The starting design was a 116-residue nanobody (VHH) modelled against a largely helical face of a DUF1832 domain-containing protein from Exiguobacterium.

Target sequence: MDSKGIKISKTTKLRIDDLMGEFVDSFDENSKDVRPFVVKLGLSTGIANSKGLYKEFPPGCESSDWEMGSIISGDDFMIFKHLIINEAGISLSDSEIKKHMRMFIEHGIESLYLIWENHHDSGDLEDFKIKILK

Starting nanobody: QVQLVESGGGLVQPGGRLRLSCAASGFTSNRLFVQWYRQSPGTERELVAAISSVRGSTDYGDSVKGRFTISRDNAKTTVYLEMNSLKPEDTATYYCSAYQYGVQYWGRGTQVTVSS

Here is the predicted structure of the unmutated complex.
Amino acid sequence: MDSKGIKISKTTKLRIDDLMGEFVDSFDENSKDVRPFVVKLGLSTGIANSKGLYKEFPPGCESSDWEMGSIISGDDFMIFKHLIINEAGISLSDSEIKKHMRMFIEHGIESLYLIWENHHDSGDLEDFKIKILK
Amino acid sequence: QVQLVESGGGLVQPGGRLRLSCAASGFTSNRLFVQWYRQSPGTERELVAAISSVRGSTDYGDSVKGRFTISRDNAKTTVYLEMNSLKPEDTATYYCSAYQYGVQYWGRGTQVTVSS
Repeated sequence: MDSKGIKISKTTKLRIDDLMGEFVDSFDENSKDVRPFVVKLGLSTGIANSKGLYKEFPPGCESSDWEMGSIISGDDFMIFKHLIINEAGISLSDSEIKKHMRMFIEHGIESLYLIWENHHDSGDLEDFKIKILK
Repeated sequence: QVQLVESGGGLVQPGGRLRLSCAASGFTSNRLFVQWYRQSPGTERELVAAISSVRGSTDYGDSVKGRFTISRDNAKTTVYLEMNSLKPEDTATYYCSAYQYGVQYWGRGTQVTVSS
């Protein structure tokens, strides 16, 4: 089971693309691993910031426009699935897990983007990385 | 004192063109993450086009891709939406939105009507 079939908003896709630019140097090679990293960071952030399941999309994130593909797979998918079930407090079907996984990504990427904008204008990208690890 | 002002809307015949402007003032950056939305009565607001703040990447709603172009003039802190091959279904109120430091700002909208 993996993240295939999950579509996210174009707004969140563009936010991911911008955020990827901050991490590309940390991936010595072609940046094929950067998008999965940013998406998983967003998903983790969304889960960490939530109080249960999100009920509404962030502003501008309502449409399902961009196919994410199998970015989250294998053991990582199972870990996030378990975290989502824990947030729900109830059993969820595979389709429900993917629906909520999208919601956590949409919200988590918004949160990361807000932090990034605050630190980008200061010219201190290391503060951004330190802030998101706390 | 942050403000977004849309302009360039109006009545146009099918197949026509319009250029919308979103003039930003009071922002600390001239390179904004800007989104154009539209809404018709009885429908949900839909994203039409977006341009990212740092990289200037663009994306479009499927119904307007190939017909609409978003661009930015950083010197004027203005974002444009060039609308070509307009159809009656493009009739809507068009809003621009921008983010600064985690706060989303909205313009009041400009009406676009595509009708014979």

Nothing here was measured: the structures were predicted, and a computational model judged each change in binding from them. Residues are numbered sequentially along each chain, without an antibody numbering scheme.

In the nanobody's CDR2, S52 hydrogen-bonded to target D18 and R55 lay against that same aspartate. S53 hydrogen-bonded to target Y113, V54 rested on target W116 and H120, and D59 formed a salt bridge with target K10, which also met framework residue L47 and the backbone of Y60. From CDR1, F33 sat against target L14 and Y113, and Q35 hydrogen-bonded to target T11. In CDR3, Y101 hydrogen-bonded to target D121. This design was the first reference, meaning the best design so far, from which each mutant was made and against which it was compared.

R31N+F33Y+D59I came out far behind in the prediction. In the reference, R31 grazed target H120, F33 covered target L14 and Y113, and D59 paired with target K10. The mutant could not be placed reliably. Losing the charge pair or adding a hydroxyl to a hydrophobic contact could have been costly, but the three effects could not be separated.

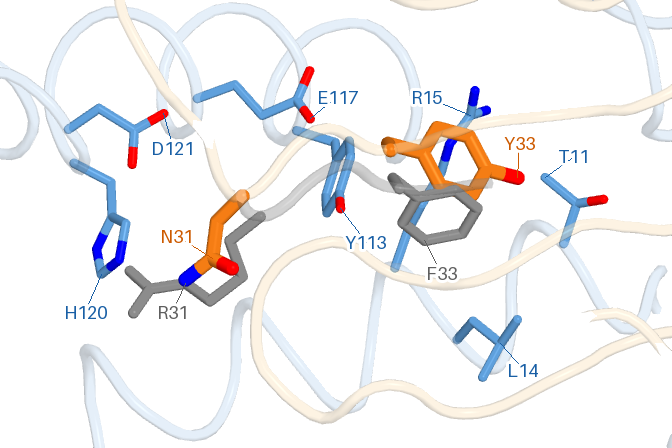
F33Y and R31N near target L14, Y113 and H120, with old side chains in gray, new ones in orange and target residues in blue. These views use one predicted model apiece and draw its polar contacts as dashes; some don't hold up in repeat predictions, and the text doesn't count them.

Y99R weakened predicted binding. The CDR3 tyrosine had made only light contact with target R15 and P59, and the arginine's position was uncertain. Placing a positive charge near target R15 is one plausible cause.

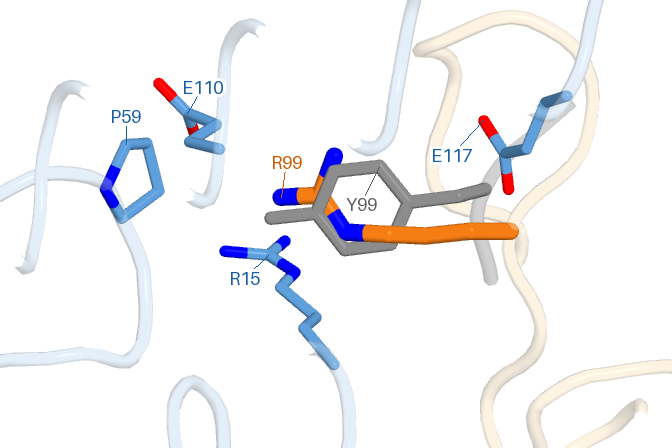
Y99R with target R15, P59, E110 and E117.

With F33Y+V54A+Q104T, predicted affinity fell sharply. No trustworthy pose emerged, though alanine would offer target W116 and H120 less surface than valine had. Q104 had only brushed target P59. F33Y had now appeared in two large losses, both times alongside other suspects.

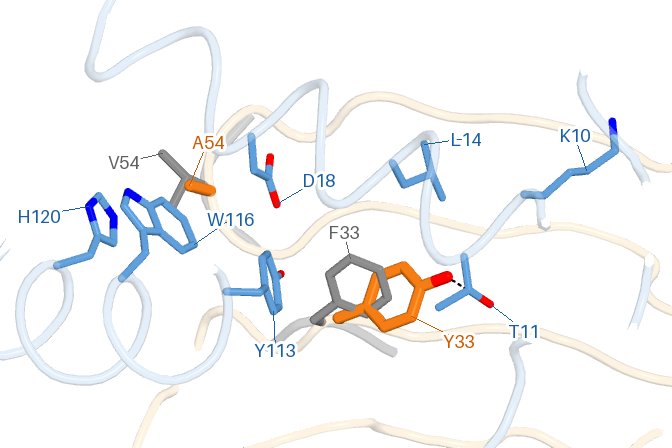
F33Y and V54A beside target L14, Y113, W116 and H120.

D59W underperformed badly in silico. It replaced the carboxylate that paired with target K10 with a large neutral ring, and the model found no convincing arrangement. Lost charge, added bulk or both may have been responsible.

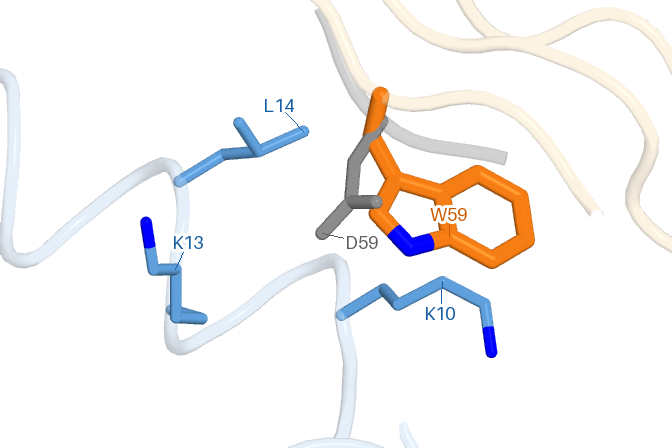
D59W with target K10, K13 and L14.

F33L+S52K+Q104V was expected to hurt a great deal. It removed the aromatic ring from target L14 and Y113, the serine's hydrogen bond to target D18, and the glutamine that skimmed target P59. Lysine might look like a good partner for an aspartate, but it needs much more room than serine. Without a dependable structure, crowding remained a guess.

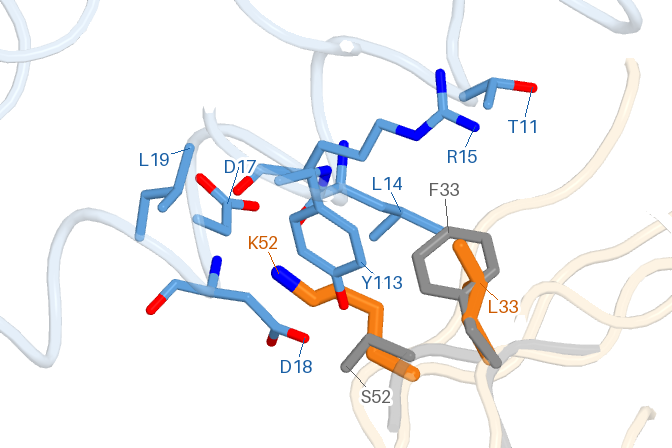
F33L and S52K, laid onto the reference pose, near target L14, D18 and Y113.

D59Q made predicted binding much weaker. Its new contacts could not be established, but the chemistry was informative. Glutamine is polar and much smaller than tryptophan, yet it also cannot form a salt bridge with target K10. That pointed toward the missing negative charge as a cause of both losses.

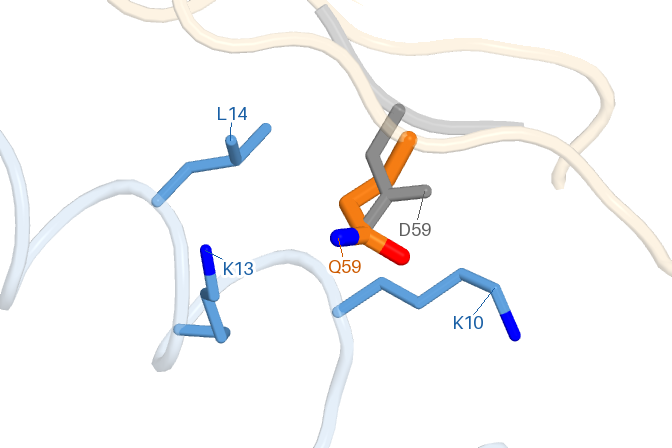
D59Q beside target K10, K13 and L14.

T28I+F33Y+Q100L finished far behind the reference in the prediction. Neither T28 nor Q100 had touched the target consistently, whereas F33 lay on target L14 and Y113. The mutant's placement was unresolved. Suspicion of the extra hydroxyl grew, although the other two mutations could have altered loop shape.

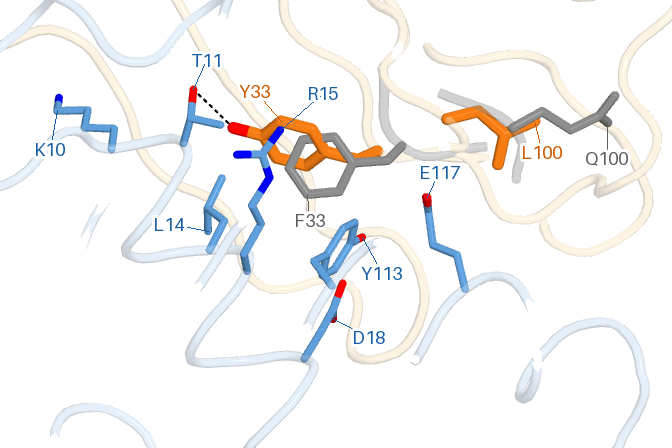
F33Y and Q100L with target T11, L14, R15 and Y113.

For V54N+D59S+Y99K, predicted affinity fell. These mutations made the residue facing target W116 and H120 polar, removed the acidic partner of target K10, and introduced a positive charge near target R15. Any of them could have contributed, and the modelled complex was too uncertain to say which.

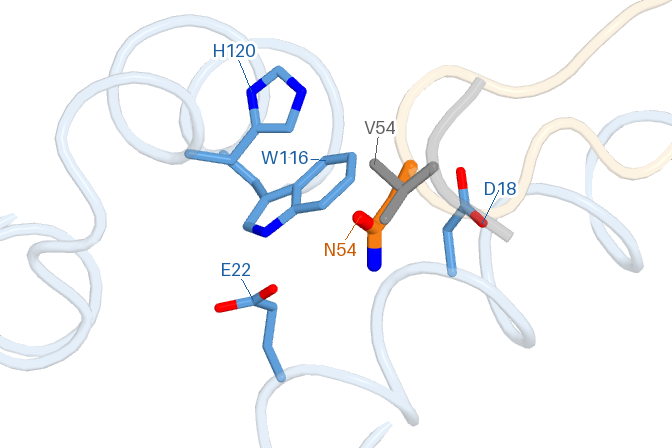
V54N near target D18, E22, W116 and H120.

R31N left predicted binding about the same. The arginine's faint contact with target H120 disappeared and asparagine found no regular partner, while the backbones of binder S53 and R55 gained hydrogen bonds to target D18. This suggested that the first mutant's loss owed more to F33Y or D59I. R31N was not kept.

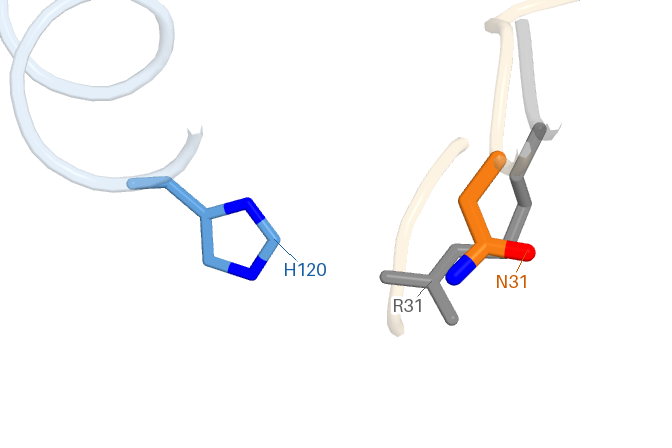
R31N and target H120.

V54I came out ahead in the prediction. Isoleucine lay against target W116 and H120 just as valine had, and its extra carbon probably filled the space against those rings more completely. The gain came even though binder Y60 lost its backbone hydrogen bond to target K10. V54I was carried forward as the new reference.

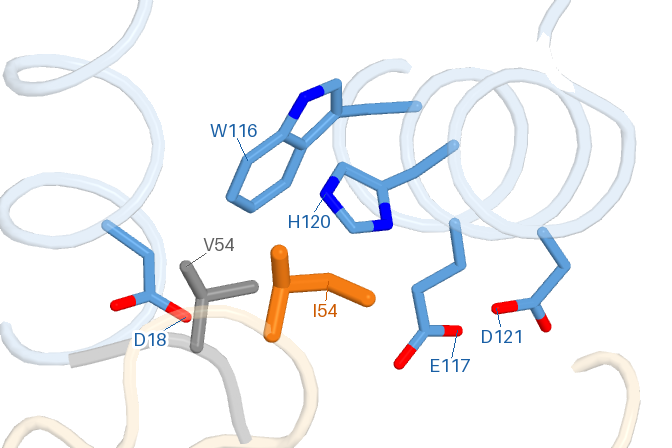
V54I with target W116, H120 and neighbouring residues.

I54H underperformed that reference in silico. Histidine still met target W116 and H120, and added packing and a backbone hydrogen bond with target D18. Binder S53, S57 and D59 also gained contacts, while Y99 lost its packing against target P59. The added contacts did not explain the decline. Perhaps a flat, polar ring suited this spot less well than a branched hydrocarbon.

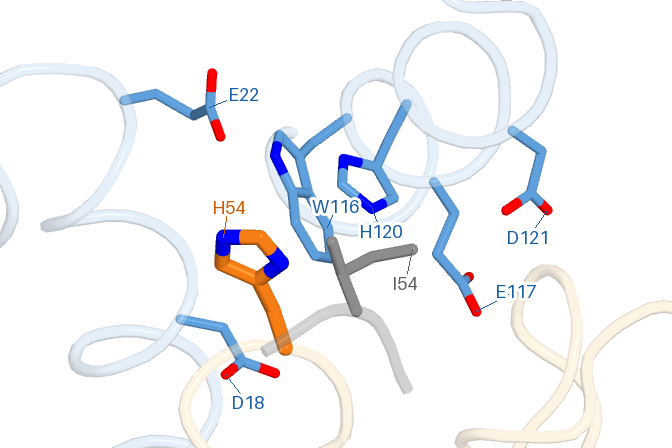
I54H among target D18, W116 and H120.

D59P caused a large drop in predicted affinity. The carboxylate that had paired with target K10 was gone again, and no reliable binding mode was found. Proline may also have distorted the backbone, but loss of charge was common to every replacement tried here.

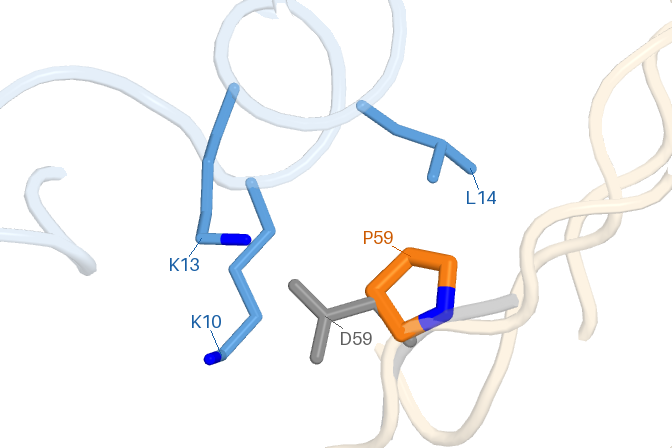
D59P, overlaid on the reference pose, with target K10, K13 and L14.

Predicted binding was far weaker with S52P. Serine had nestled against target L14 and hydrogen-bonded to target D18. Proline has no hydroxyl and restricts the backbone, so it may have disturbed both that bond and the shape of CDR2, though there was no firm pose to check.

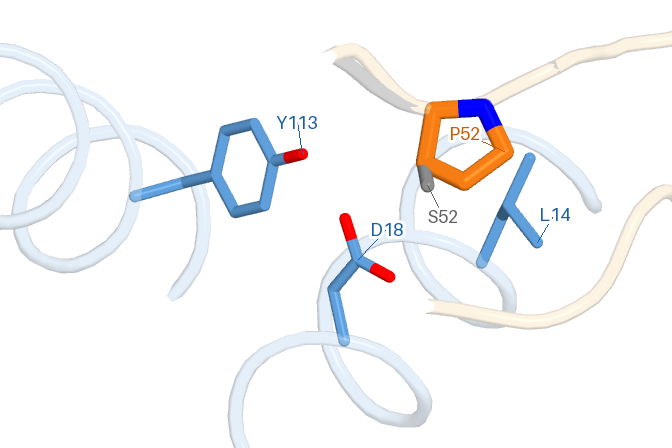
S52P, superimposed on the reference pose, with target L14, D18 and Y113.

S29G+N30G+R31H was expected to hurt. In this reference R31 hydrogen-bonded to target H120, whereas histidine made no lasting contact. Binder position 29 still skimmed target D121, and the backbone of G30 gained a hydrogen bond to it. Elsewhere, binder D59 and Y101 gained contacts and R55 lost one with target G21. Since R31N had been tolerated in the starting design, extra flexibility from two adjacent glycines was a reasonable but untested explanation.

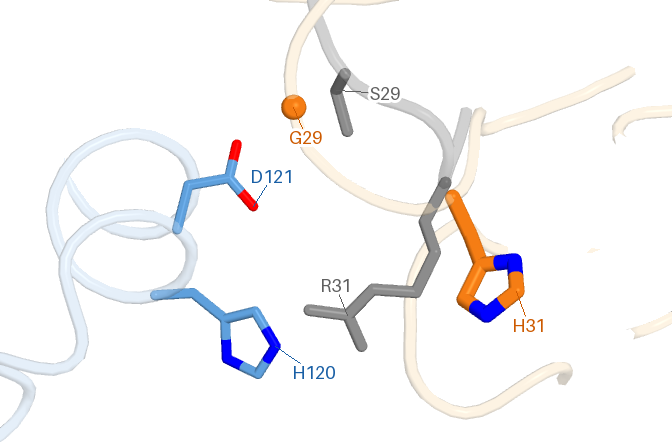
R31H and S29G near target H120 and D121.

With S57N+Y99L+Q104R, predicted affinity rose. N57 retained the serine's hydrogen bond to target D18. L99 stayed against target P59 but gave up the tyrosine's hydrogen bond to its backbone. R104 also stayed against that proline, and exchanged the glutamine's hydrogen bond to the backbone of target G60 for a salt bridge with target E62.

Elsewhere, binder D59 gained packing against target L14 and Y60 recovered its bond to target K10, while F33 lost contact with target R15 and S52 with target L14. The new charge pair was an attractive explanation, but no mutant isolated it. All three mutations joined V54I in the new reference.

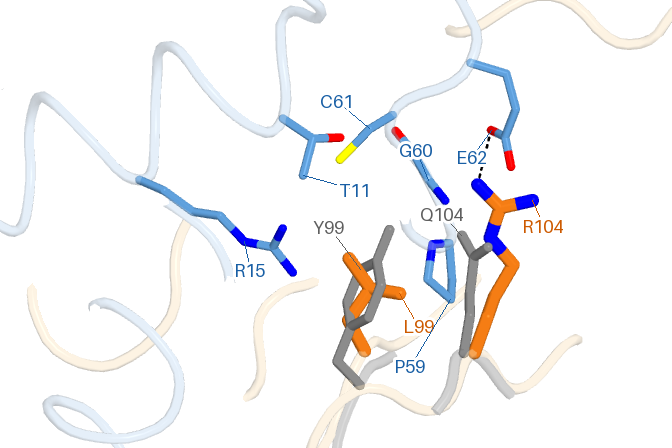
Y99L and Q104R beside target P59, G60, C61 and E62.

S52T came out behind in the prediction. Threonine preserved the hydrogen bond to target D18 and added packing against target L14 and D18, and binder S29 and R31 gained contacts too. However, binder R55 lost its bond to the backbone of target D18 and its contact with target W116, and F33 lost touch with target T11. Even one extra methyl group seemed enough to shift how the loops sat.

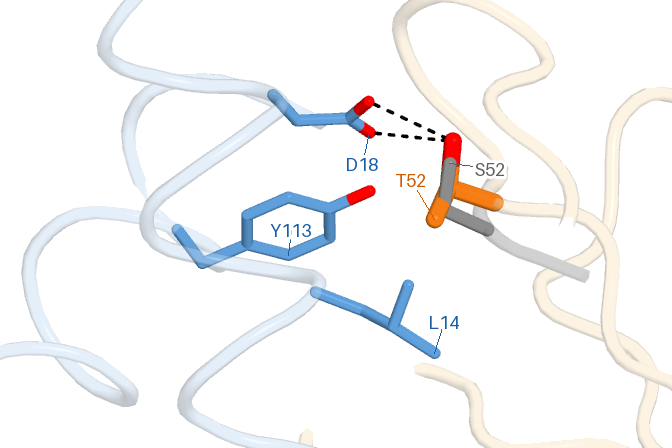
S52T with target L14, D18 and Y113.

S53L+I54L+R104S underperformed by a wide margin in silico. S53 had hydrogen-bonded to target Y113 and E117, whereas leucine made no consistent contact. L54 remained on target W116 and H120, but S104 lost the salt bridge with target E62 and only grazed target P59 and G60. Binder R31 and L47 gained contacts, and R55 came away from target W116. The lost polar interactions were likely contributors, in unknown proportions.

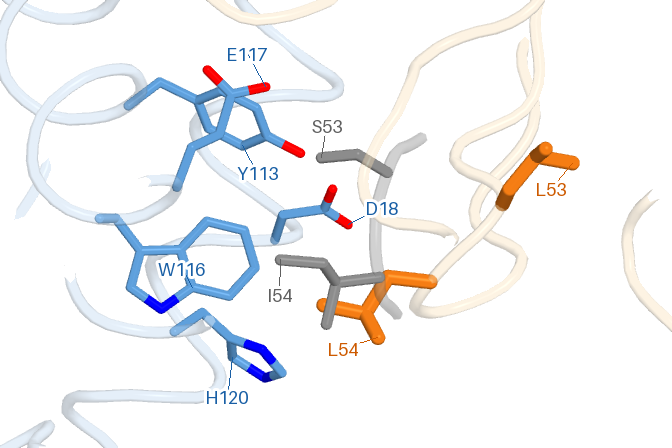
I54L and S53L near target Y113, W116, E117 and H120.

S52L+Y101A+G102F greatly weakened predicted binding. Leucine could not reproduce the serine's hydrogen bond to target D18. In the reference, binder Y101 and G102 had made only glancing contacts around target L114, and replacing glycine with phenylalanine may have crowded that area or strained CDR3. The mutant could not be positioned well enough to distinguish these possibilities.

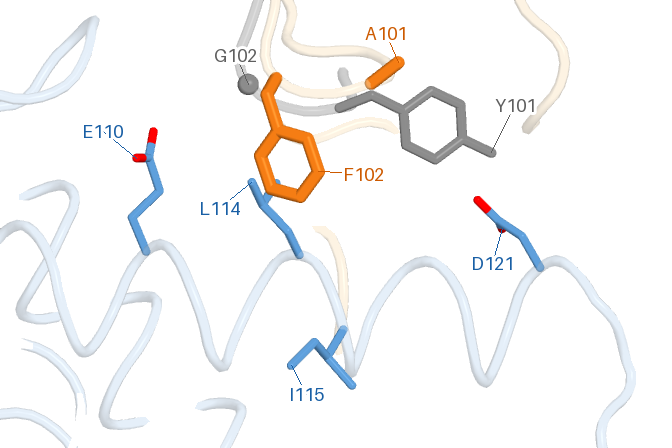
G102F and Y101A, placed on the reference pose, with target E110, L114, I115 and D121.

The best design overall was V54I+S57N+Y99L+Q104R. Its predicted binding was far stronger than that of the starting nanobody, with moderate confidence in the modelled interface.

Final nanobody: QVQLVESGGGLVQPGGRLRLSCAASGFTSNRLFVQWYRQSPGTERELVAAISSIRGNTDYGDSVKGRFTISRDNAKTTVYLEMNSLKPEDTATYYCSALQYGVRYWGRGTQVTVSS

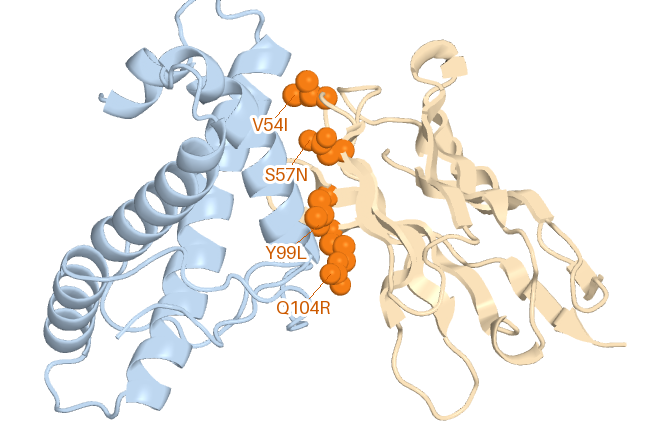
The whole final complex, with the target in pale blue, the binder in pale orange and the side chains changed from the start as orange spheres.

For this target, the predictions favor an aspartate at binder position 59 to pair with target K10, since every single replacement there caused a large computed loss. They also favor a very small hydrogen-bond donor at position 52 facing target D18, where even threonine fell short of serine. Against target W116 and H120, position 54 did best with a branched hydrophobic side chain, and isoleucine outperformed both valine and histidine in silico.

Other preferences rest on combined mutations and are less certain: phenylalanine at binder position 33 against target T11, L14 and Y113, serine at 53 for target Y113 and E117, and a hydrogen-bonding residue such as asparagine at 57 for target D18. At the target's P59 to E62 loop, the favored design placed leucine at 99 on the proline and arginine at 104 within reach of the glutamate. Binder Q35, L47, R55 and Y60 also supported the final interface, with R55 forming a salt bridge to target E22, but they were never varied.

The predictions argue against neutralizing binder D59, enlarging S52, making position 54 polar or putting a positive charge at 99, and more tentatively against F33Y and paired glycines in CDR1. They also caution against choosing a mutant for its added contacts alone, because several gained contacts while their predicted affinity fell.